# Replacements in an antibody Fv against SCO5314

The target was the uncharacterized protein SCO5314 from Streptomyces coelicolor.

Target sequence: MHHTLIVARMAPGAAPDIAKVFAESDSGELPHLVGVNRRSLFEFGDGVYLHLIESDEDPAPTIGRLTGHPEFRQVSERLEPYVSAYDPATWRGPKDAMARCFYRWERTPAG

Starting Fv, numbered sequentially along each chain: VH: EVQLVQSGAEVKKPGASVKVSCKASGYRSTLLIMHWVRQAPGQGLEWIGGIFLLLGYTKYRRKFQGRVTMTADTSTSTVYMELSSLRSEDTAVYYCTRVRNLFTFRYPDYWGQGTLVTVSS VL: DVQVTQSPSSLSASVGDRVTITCRSSQSLSNGFGNNALSWYLHKPGKAPQLLIYGASIRASGVPDRFSGSGSGTDFTLTISSLQPEDFATYYCLQSLSFPLTFGQGTKVEIK

Computed backbone of the complex, before any changes:
Amino acid sequence: MHHTLIVARMAPGAAPDIAKVFAESDSGELPHLVGVNRRSLFEFGDGVYLHLIESDEDPAPTIGRLTGHPEFRQVSERLEPYVSAYDPATWRGPKDAMARCFYRWERTPAG
Amino acid sequence: EVQLVQSGAEVKKPGASVKVSCKASGYRSTLLIMHWVRQAPGQGLEWIGGIFLLLGYTKYRRKFQGRVTMTADTSTSTVYMELSSLRSEDTAVYYCTRVRNLFTFRYPDYWGQGTLVTVSS
Amino acid sequence: DVQVTQSPSSLSASVGDRVTITCRSSQSLSNGFGNNALSWYLHKPGKAPQLLIYGASIRASGVPDRFSGSGSGTDFTLTISSLQPEDFATYYCLQSLSFPLTFGQGTKVEIK
């Protein structure tokens, strides 16, 4: 199970709008094409956007191939009023929005 | 349906300042990202800088640092570029452009009609 | 700063010709996901620039399919498969990976 944590900024009060975009997009092809098992969206403080993706493999190569896909473009267009790079001056691409995992503990299932 | 409408042509003397406006319609966002690009006669396109409305952040090309100021009025969906200490080489058509910021990369997509600024004695 | 250089600076061609314009970047334009922050614009005198291609190879909405983009890393190509009368213009590539954003010097396409 791969975990990807995206950190960005979000417009004040935008949580319901962002949730609607993903609720609609997640009913289409994109979760299957990317291999998403779970998506969780968090708002922290005054405008920090946290987006956790749980997937079988690293989604980055597949997302790269999907940038021209109509559903991906539509999600991106619909999110643009609400979500932006955390630091636009240093952002070159989605890798700059991904948090570095520096510790993981997991309870081992019995057996 | 996104339209960027710029203010009209300006004639200025060296040493003066000019303030060009760019009003966005058909699209409303507190995260609007607007850049400015110019083309001097016989020259190519040159990026000047950009403003990121939500963050209050601006970024300018080094050669314009200290002479350019970009501001916005979110209530009217209008951005402004002010260029001071004008020189004859600042004569150009100035364009505003919306920069799309897809999760994978950014690119200008919609452009204003251009504003001719002429600097002459 | 990232420099981008177009070739040729100008060319003459006839309607129906295949036209190829290259753009070379001083640094890789890959954004870490295999996508490239390179776009192509068409610019006619008295008009605003028009987006043709973004992401090196993705055609913008409403752009005819005779326009195509290719390349990755540092070397990119715009191809017009069959030149039309309305395609006489100056073409620019733009890198948008990092600030400052930088345009190529332009390629003027003229009727022969």
């Amino acid at each position: 199970m791969h975990h990807t944590l995206i950190v960005a900024r979000m417009a004040p009060g935008a949580a319901p709008d962002i949730a609607k975009v993903f609720a609609e997009s997640d009913s289409g092809e994109l979760p299957h094409l990317v291999g998403v098992n779970r998506r969780s969206l968090f708002e922290f403080g005054d405008g920090v956007y946290l987006h956790l993706i749980e997937s079988d493999e690293d989604p980055a190569p597949t997302i790269g191939r999907l940038t021209g896909h109509p559903e991906f473009r539509q999600v991106s267009e619909r999110l643009e009023p609400y979500v932006s790079a955390y630091d636009p001056a240093t952002w070159r691409g989605p890798k700059d929005a991904m948090a570095r995992c520096f510790y993981r503990w997991e309870r081992t299932p019995a057996g | 349906e996104v339209q960027l409408v710029q203010s009209g042509a300006e004639v200025k003397k060296p040493g003066a300042s000019v303030k060009v406006s760019c009003k966005a319609s058909g699209y409303r966002s507190t995260l609007l990202i607007m850049h400015w690009v110019r083309q001097a006669p016989g020259q190519g396109l040159e990026w000047i800088g950009g403003i990121f409305l939500l963050l209050g952040y601006t970024k300018y090309r080094r050669k314009f640092q200290g002479r350019v100021t970009m501001t916005a009025d979110t209530s009217t969906s209008t951005v402004y570029m002010e260029l001071s200490s004008l020189r004859s080489e600042d004569t150009a058509v100035y364009y505003c452009t919306r920069v799309r910021n897809l999760f994978t990369f950014r690119y200008p997509d919609y452009w204003g009609q251009g504003t001719l600024v002429t600097v002459s004695s | 700063d990232v420099q981008v250089t177009q070739s040729p600076s100008s060319l003459s061609a006839s309607v129906g010709d295949r036209v190829t314009i290259t753009c070379r970047s001083s640094q890789s334009l890959s954004n870490g996901f295999g996508n490239n922050a390179l776009s192509w614009y068409l610019h006619k005198p008295g008009k605003a620039p028009q987006l043709l291609i973004y992401g090196a190879s993705i055609r913008a909405s409403g752009v005819p399919d005779r326009f195509s983009g290719s390349g990755s890393g540092t070397d990119f190509t715009l191809t017009i498969s069959s030149l039309q009368p309305e395609d006489f213009a100056t073409y620019y590539c733009l890198q948008s990976l990092s600030f400052p954003l930088t345009f190529g010097q332009g390629t003027k396409v003229e009727i022969k």

All structures and outcomes below were predicted by a model, and none was verified by experiment.

## VH Y57W and T104Q

In the starting design, the first baseline, VH Tyr57 rested on target Ala89, and VH Thr104 on target Thr67, Phe72 and Pro94. The variant ranked about level and was set aside. Trp57 touched target Asp87 instead, while Gln104 kept the same partners and hydrogen-bonded to Thr67. Both sites apparently had room for larger side chains.

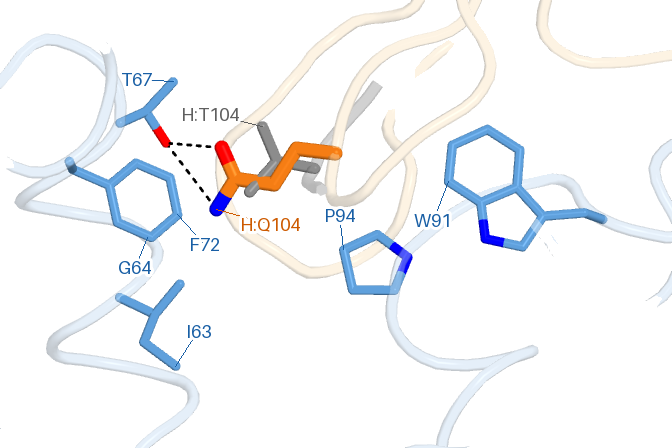
VH T104Q, with the old side chain gray, the new one orange, and target residues including Thr67, Phe72 and Pro94 blue. These views use one predicted model apiece and draw its polar contacts as dashes; the description keeps to bonds found in a majority of the models.

## VH F105N and VL F99W

VH Phe105 lay against target Thr67, and VL Phe99 against target Ala89. Predicted binding hardly moved, so the baseline stayed. Asn105 only grazed the target, and Trp99 still met Ala89, suggesting that neither phenylalanine was essential.

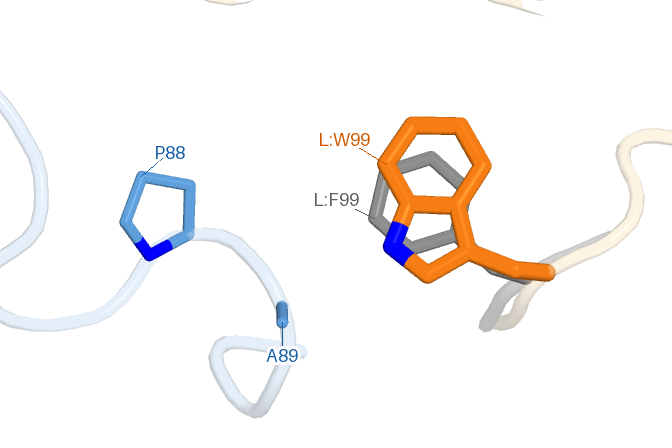
VL F99W beside target Pro88 and Ala89.

## VH F52V and L102W

VH Phe52 touched target Pro88, and VH Leu102 touched target Ser76. This pair ranked far lower and was dropped. The model could not place the variant reliably, leaving the cause uncertain. The bulky tryptophan may have crowded the interface, or valine may have covered Pro88 poorly.

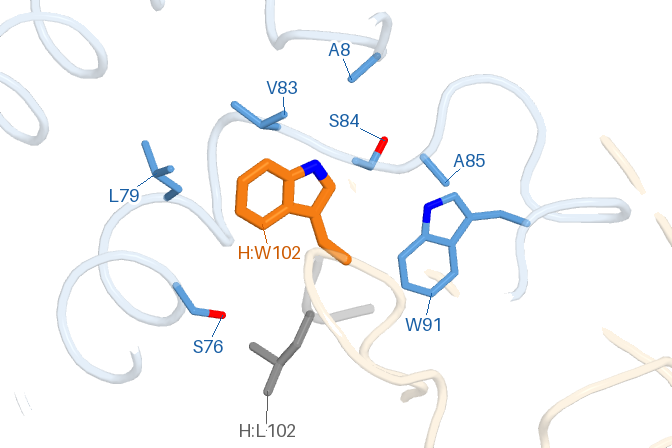
VH L102W near target Ser76, Leu79 and Trp91, with the old binder overlaid on the new pose.

## VH L31N, F52D and T104V

VH Leu31 contacted target Tyr82, Val83 and Ser84; VH Phe52 met Pro88; and VH Thr104 met Thr67, Phe72 and Pro94. The ranking was essentially unchanged, and the baseline stood. Asn31 hydrogen-bonded to the target backbone at Glu80 and Val83, Asp52 scarcely reached Pro88, and Val104 kept threonine's partners. New polar bonds may have offset lost packing.

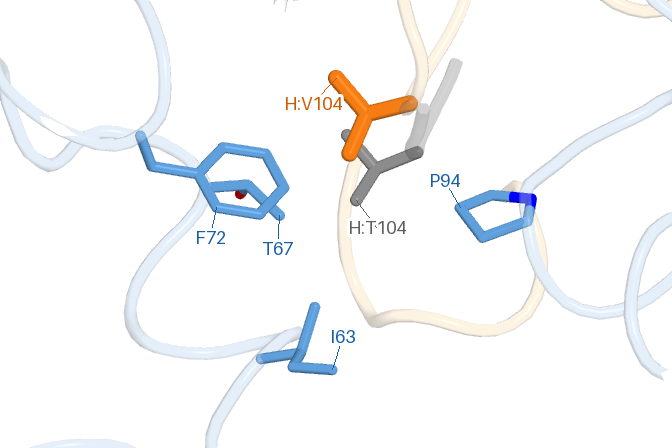
VH T104V among target Ile63, Thr67, Phe72 and Pro94.

## VH F103L

In CDR-H3, VH Phe103 nestled against target Phe72, Ser76 and Leu79. Leucine made little predicted difference and was not adopted. It retained Phe72 and Ser76, so a smaller hydrophobic side chain seemed sufficient against this helix.

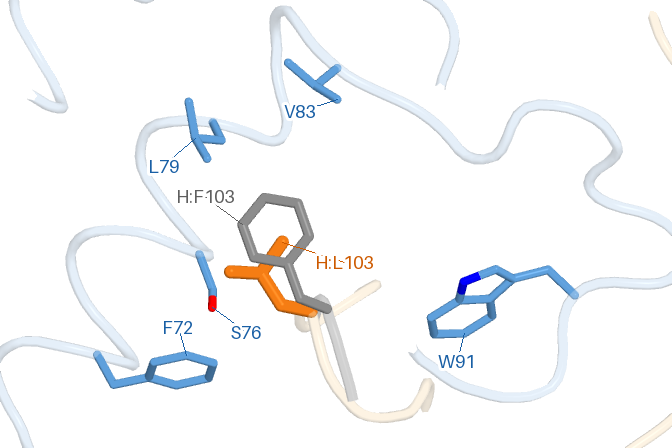
VH F103L with target Phe72, Ser76 and Leu79.

## VH M34I, VH F52D and VL A37M

VH Phe52 rested on target Pro88, while VH Met34 and VL Ala37 had no consistent target contact. Together the replacements were predicted to diminish binding and were discarded. No dependable pose emerged to explain why. Because F52D had been tolerated in another combination, suspicion fell on the other two, neither tested alone.

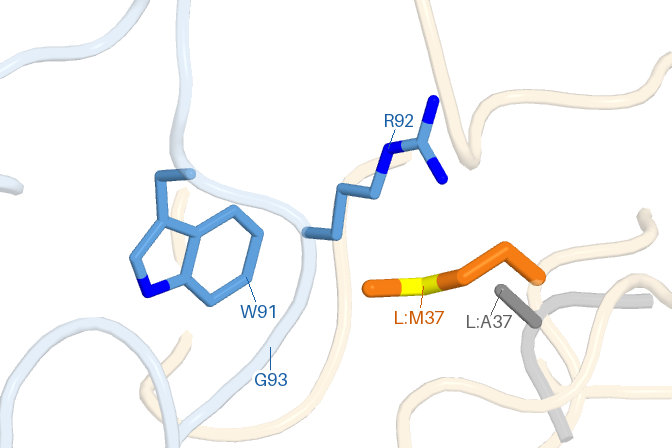
VL A37M near target Trp91, Arg92 and Gly93.

## VH L102I

VH Leu102 sat against target Ser76. The variant ranked alongside the baseline and did not displace it. Ile102 touched target Val83 and Ser84 instead, while VH Leu55 lost target Arg9 and Pro88. The interface seemed to trade one set of contacts for a comparable one.

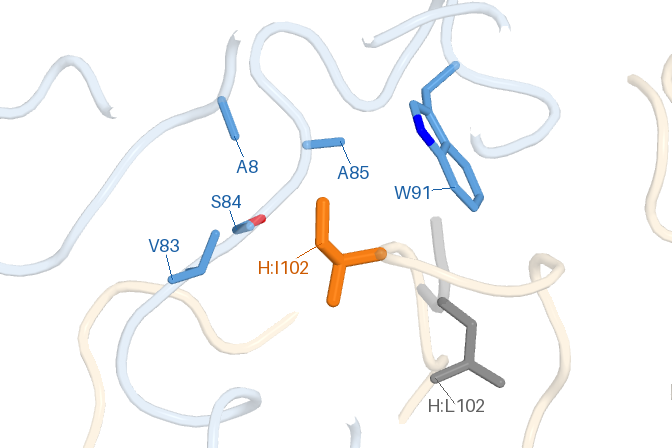
VH L102I near target Val83 and Ser84, with the old binder overlaid on the new pose.

## VL S98D

VL Ser98, in CDR-L3, only brushed target Arg92. Aspartate was predicted to boost binding, and this variant became the baseline. Asp98 packed against Arg92 and formed a salt bridge with it. Since this was the sole replacement, pairing a negative charge with the loop's arginine was the likely reason.

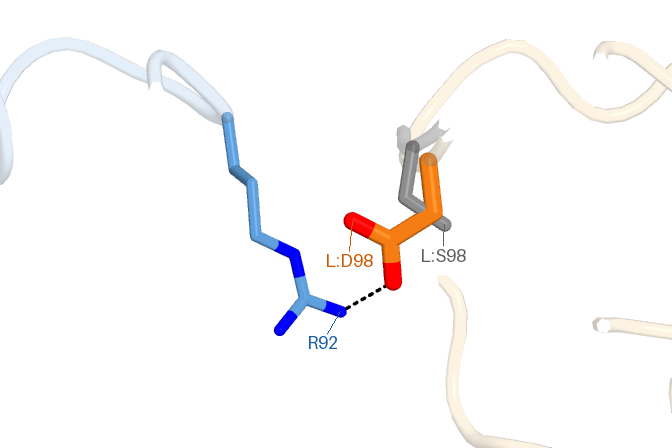
VL S98D beside target Arg92.

## VH L54F, VL A37Q and VL L97Y

VH Leu54 touched target Ala11, VL Leu97 touched target Arg92, and VL Ala37 had no steady partner. The variant ranked far higher, and all three replacements entered the baseline.

Phe54 spread across target Arg9, Met10, Ala11 and Pro12. Gln37 hydrogen-bonded to the backbone of Arg92, which alanine's methyl group could not do. Tyr97 stayed on Arg92, offering a flat ring of the kind that often suits arginine. Nearby, VL Asn31 gained contacts with target Gly93 and Lys95. Broader packing and a closer fit to this loop probably contributed, but no replacement could be credited individually.

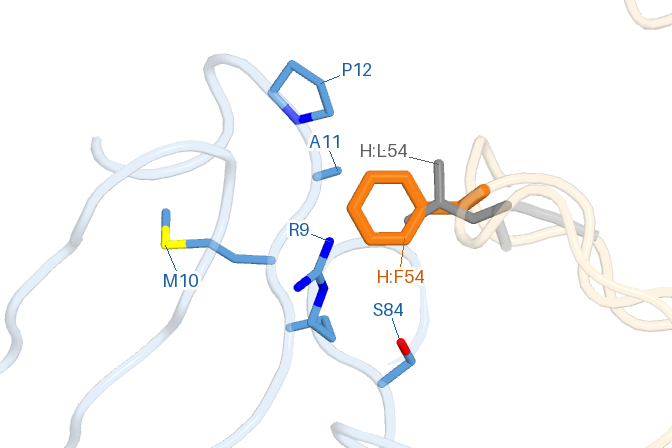
VH L54F against target Arg9, Met10, Ala11 and Pro12.

## VH L31I, VH L55V and VL N31D

VH Leu31 lay on target Pro81, Tyr82 and Val83, and VH Leu55 on Arg9 and Pro88. VL Asn31 hydrogen-bonded to the backbone of target Gly93 and touched Lys95. With no appreciable change in rank, the baseline was retained. Ile31 lost steady contact, Val55 kept both partners, and Asp31 bonded through its backbone to Lys95. New contacts from VH Phe54 to target Tyr82 and Val83 may have compensated for the losses.

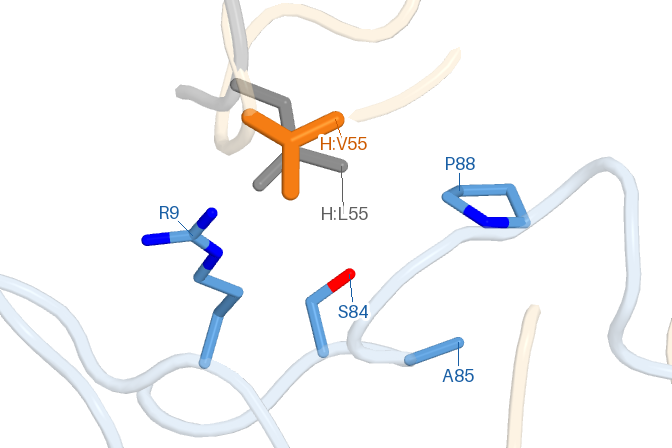
VH L55V with target Arg9 and Pro88.

## VH V99Q and VL F33L

VH Val99 skimmed target Glu80, while VL Phe33 covered target Ala60, Ile63, Pro94, Lys95 and Met98. This pair ranked higher and was carried forward as the baseline.

Gln99 made no lasting contact, and Leu33 kept every partner except Ile63. The gains appeared elsewhere: VH Arg98 formed a salt bridge with target Glu80, the VH Phe103 backbone bonded to target Ser76, and VL Asn31 bonded to target Asp96. The benefit may therefore have been indirect, with either replacement letting neighboring loops settle differently.

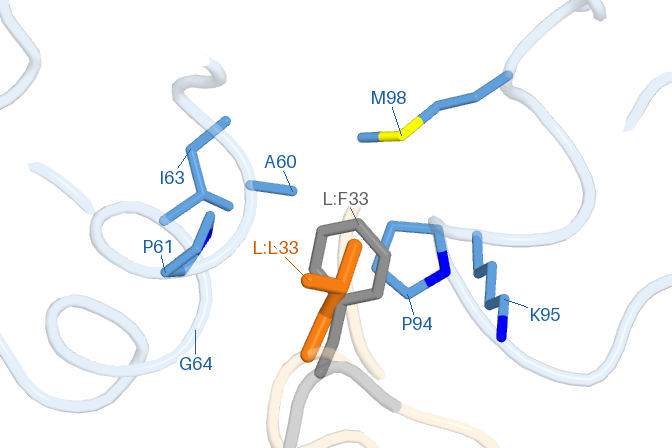
VL F33L among target Ala60, Ile63, Pro94, Lys95 and Met98.

## VH L31I

VH Leu31 now touched target Tyr82 and Val83. Isoleucine left the ranking about where it was and was not kept. It again lost steady contact, suggesting that this packing contributed little or was easily made up elsewhere.

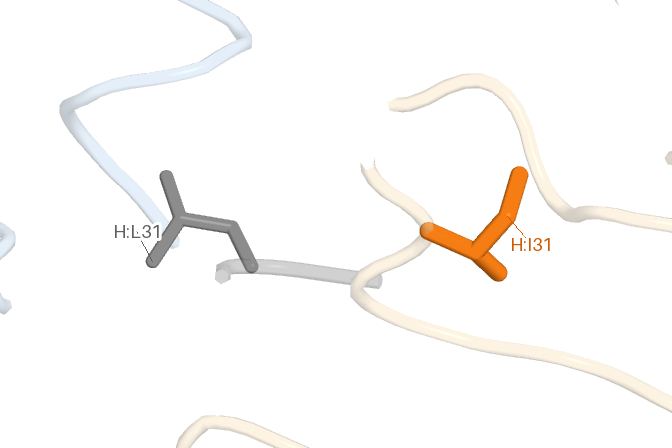
VH L31I, with the old binder overlaid on the new pose and no target residue close enough to draw.

## VH L102R

VH Leu102 lay along target Ser76, Glu77 and Glu80. The variant ranked lower, so leucine stayed. Arg102 formed salt bridges with both glutamates, as did VH Arg100. However, the bridges from VH Arg98 to target Glu80 and from VL Asp98 to target Arg92 disappeared. The added charge may have disturbed existing pairs that were worth more than the new ones.

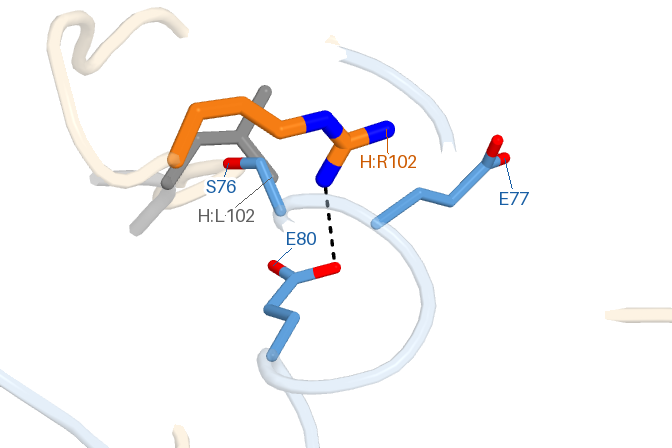
VH L102R beside target Ser76, Glu77 and Glu80.

## VL L33F and N35L

VL Leu33 contacted target Ala60, Pro94, Lys95 and Met98. VL Asn35 touched target Gly93 and hydrogen-bonded to the Arg92 backbone. The replacements were predicted to diminish binding and were rejected. Phe33 kept the same partners, whereas Leu35 shifted to target Thr67 and Pro94. Leucine's side chain could not supply the hydrogen bond, a plausible cost, although restoring Phe33 may also have mattered.

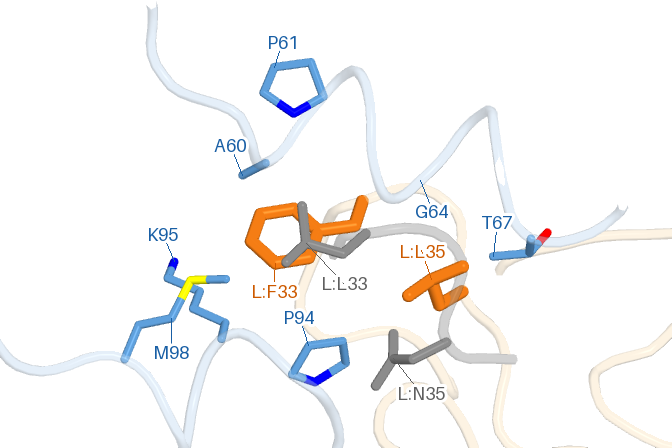
VL L33F and N35L near target Ala60, Thr67, Pro94 and Met98.

## VH Y27H

VH Tyr27 hydrogen-bonded to target Glu80. Histidine ranked much the same, leaving the baseline in place. It had no persistent target contact, but VH Arg100 gained a salt bridge to Glu80, perhaps making up the difference.

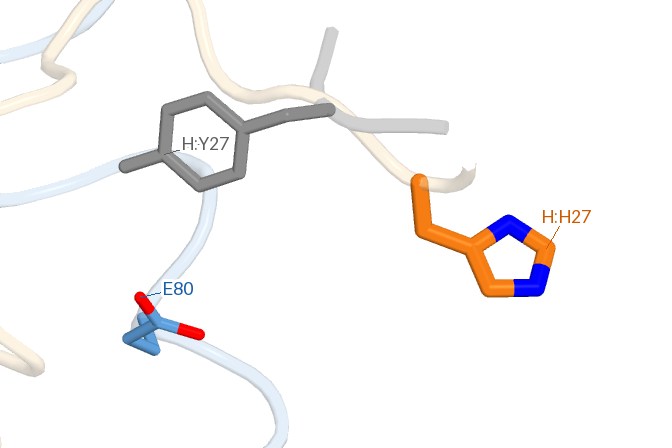
VH Y27H near target Glu80.

## The final design

The best design combined VH L54F and V99Q with VL F33L, A37Q, L97Y and S98D. It ranked far higher than the start, with a confidently predicted interface.

Final sequences: VH: EVQLVQSGAEVKKPGASVKVSCKASGYRSTLLIMHWVRQAPGQGLEWIGGIFLFLGYTKYRRKFQGRVTMTADTSTSTVYMELSSLRSEDTAVYYCTRQRNLFTFRYPDYWGQGTLVTVSS VL: DVQVTQSPSSLSASVGDRVTITCRSSQSLSNGLGNNQLSWYLHKPGKAPQLLIYGASIRASGVPDRFSGSGSGTDFTLTISSLQPEDFATYYCLQSYDFPLTFGQGTKVEIK

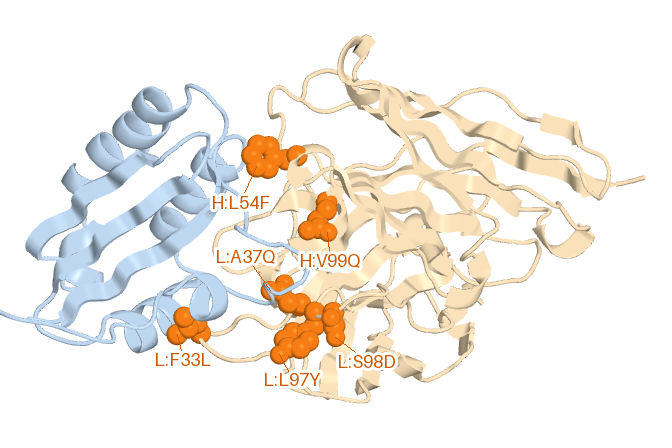
The final complex, with the target pale blue, the binder pale orange and the replaced side chains as orange spheres.

## What this target wanted from a binder

The predictions favored surrounding target Arg92 with complementary groups. An acidic side chain at VL 98 had the clearest support. Tyrosine at VL 97 and backbone-binding amides at VL 35 and 37 completed the arrangement, though these positions were only tested in combinations.

The favored design also placed an aromatic ring at VH 54 against target Arg9 and leucine at VL 33 against target Ala60, Pro94 and Met98. A hydrophobic residue at VH 103 covered target Phe72, while VH Arg98 paired with target Glu80. VH 27, 31, 57 and 104 tolerated the replacements tried without benefit.

At VH 102, the predictions favored a medium-sized aliphatic side chain over arginine, despite the neighboring glutamates. They also argued against three combinations: VH Trp102 with VH Val52, VL Leu35 with VL Phe33, and VL Met37 with VH Ile34 and Asp52.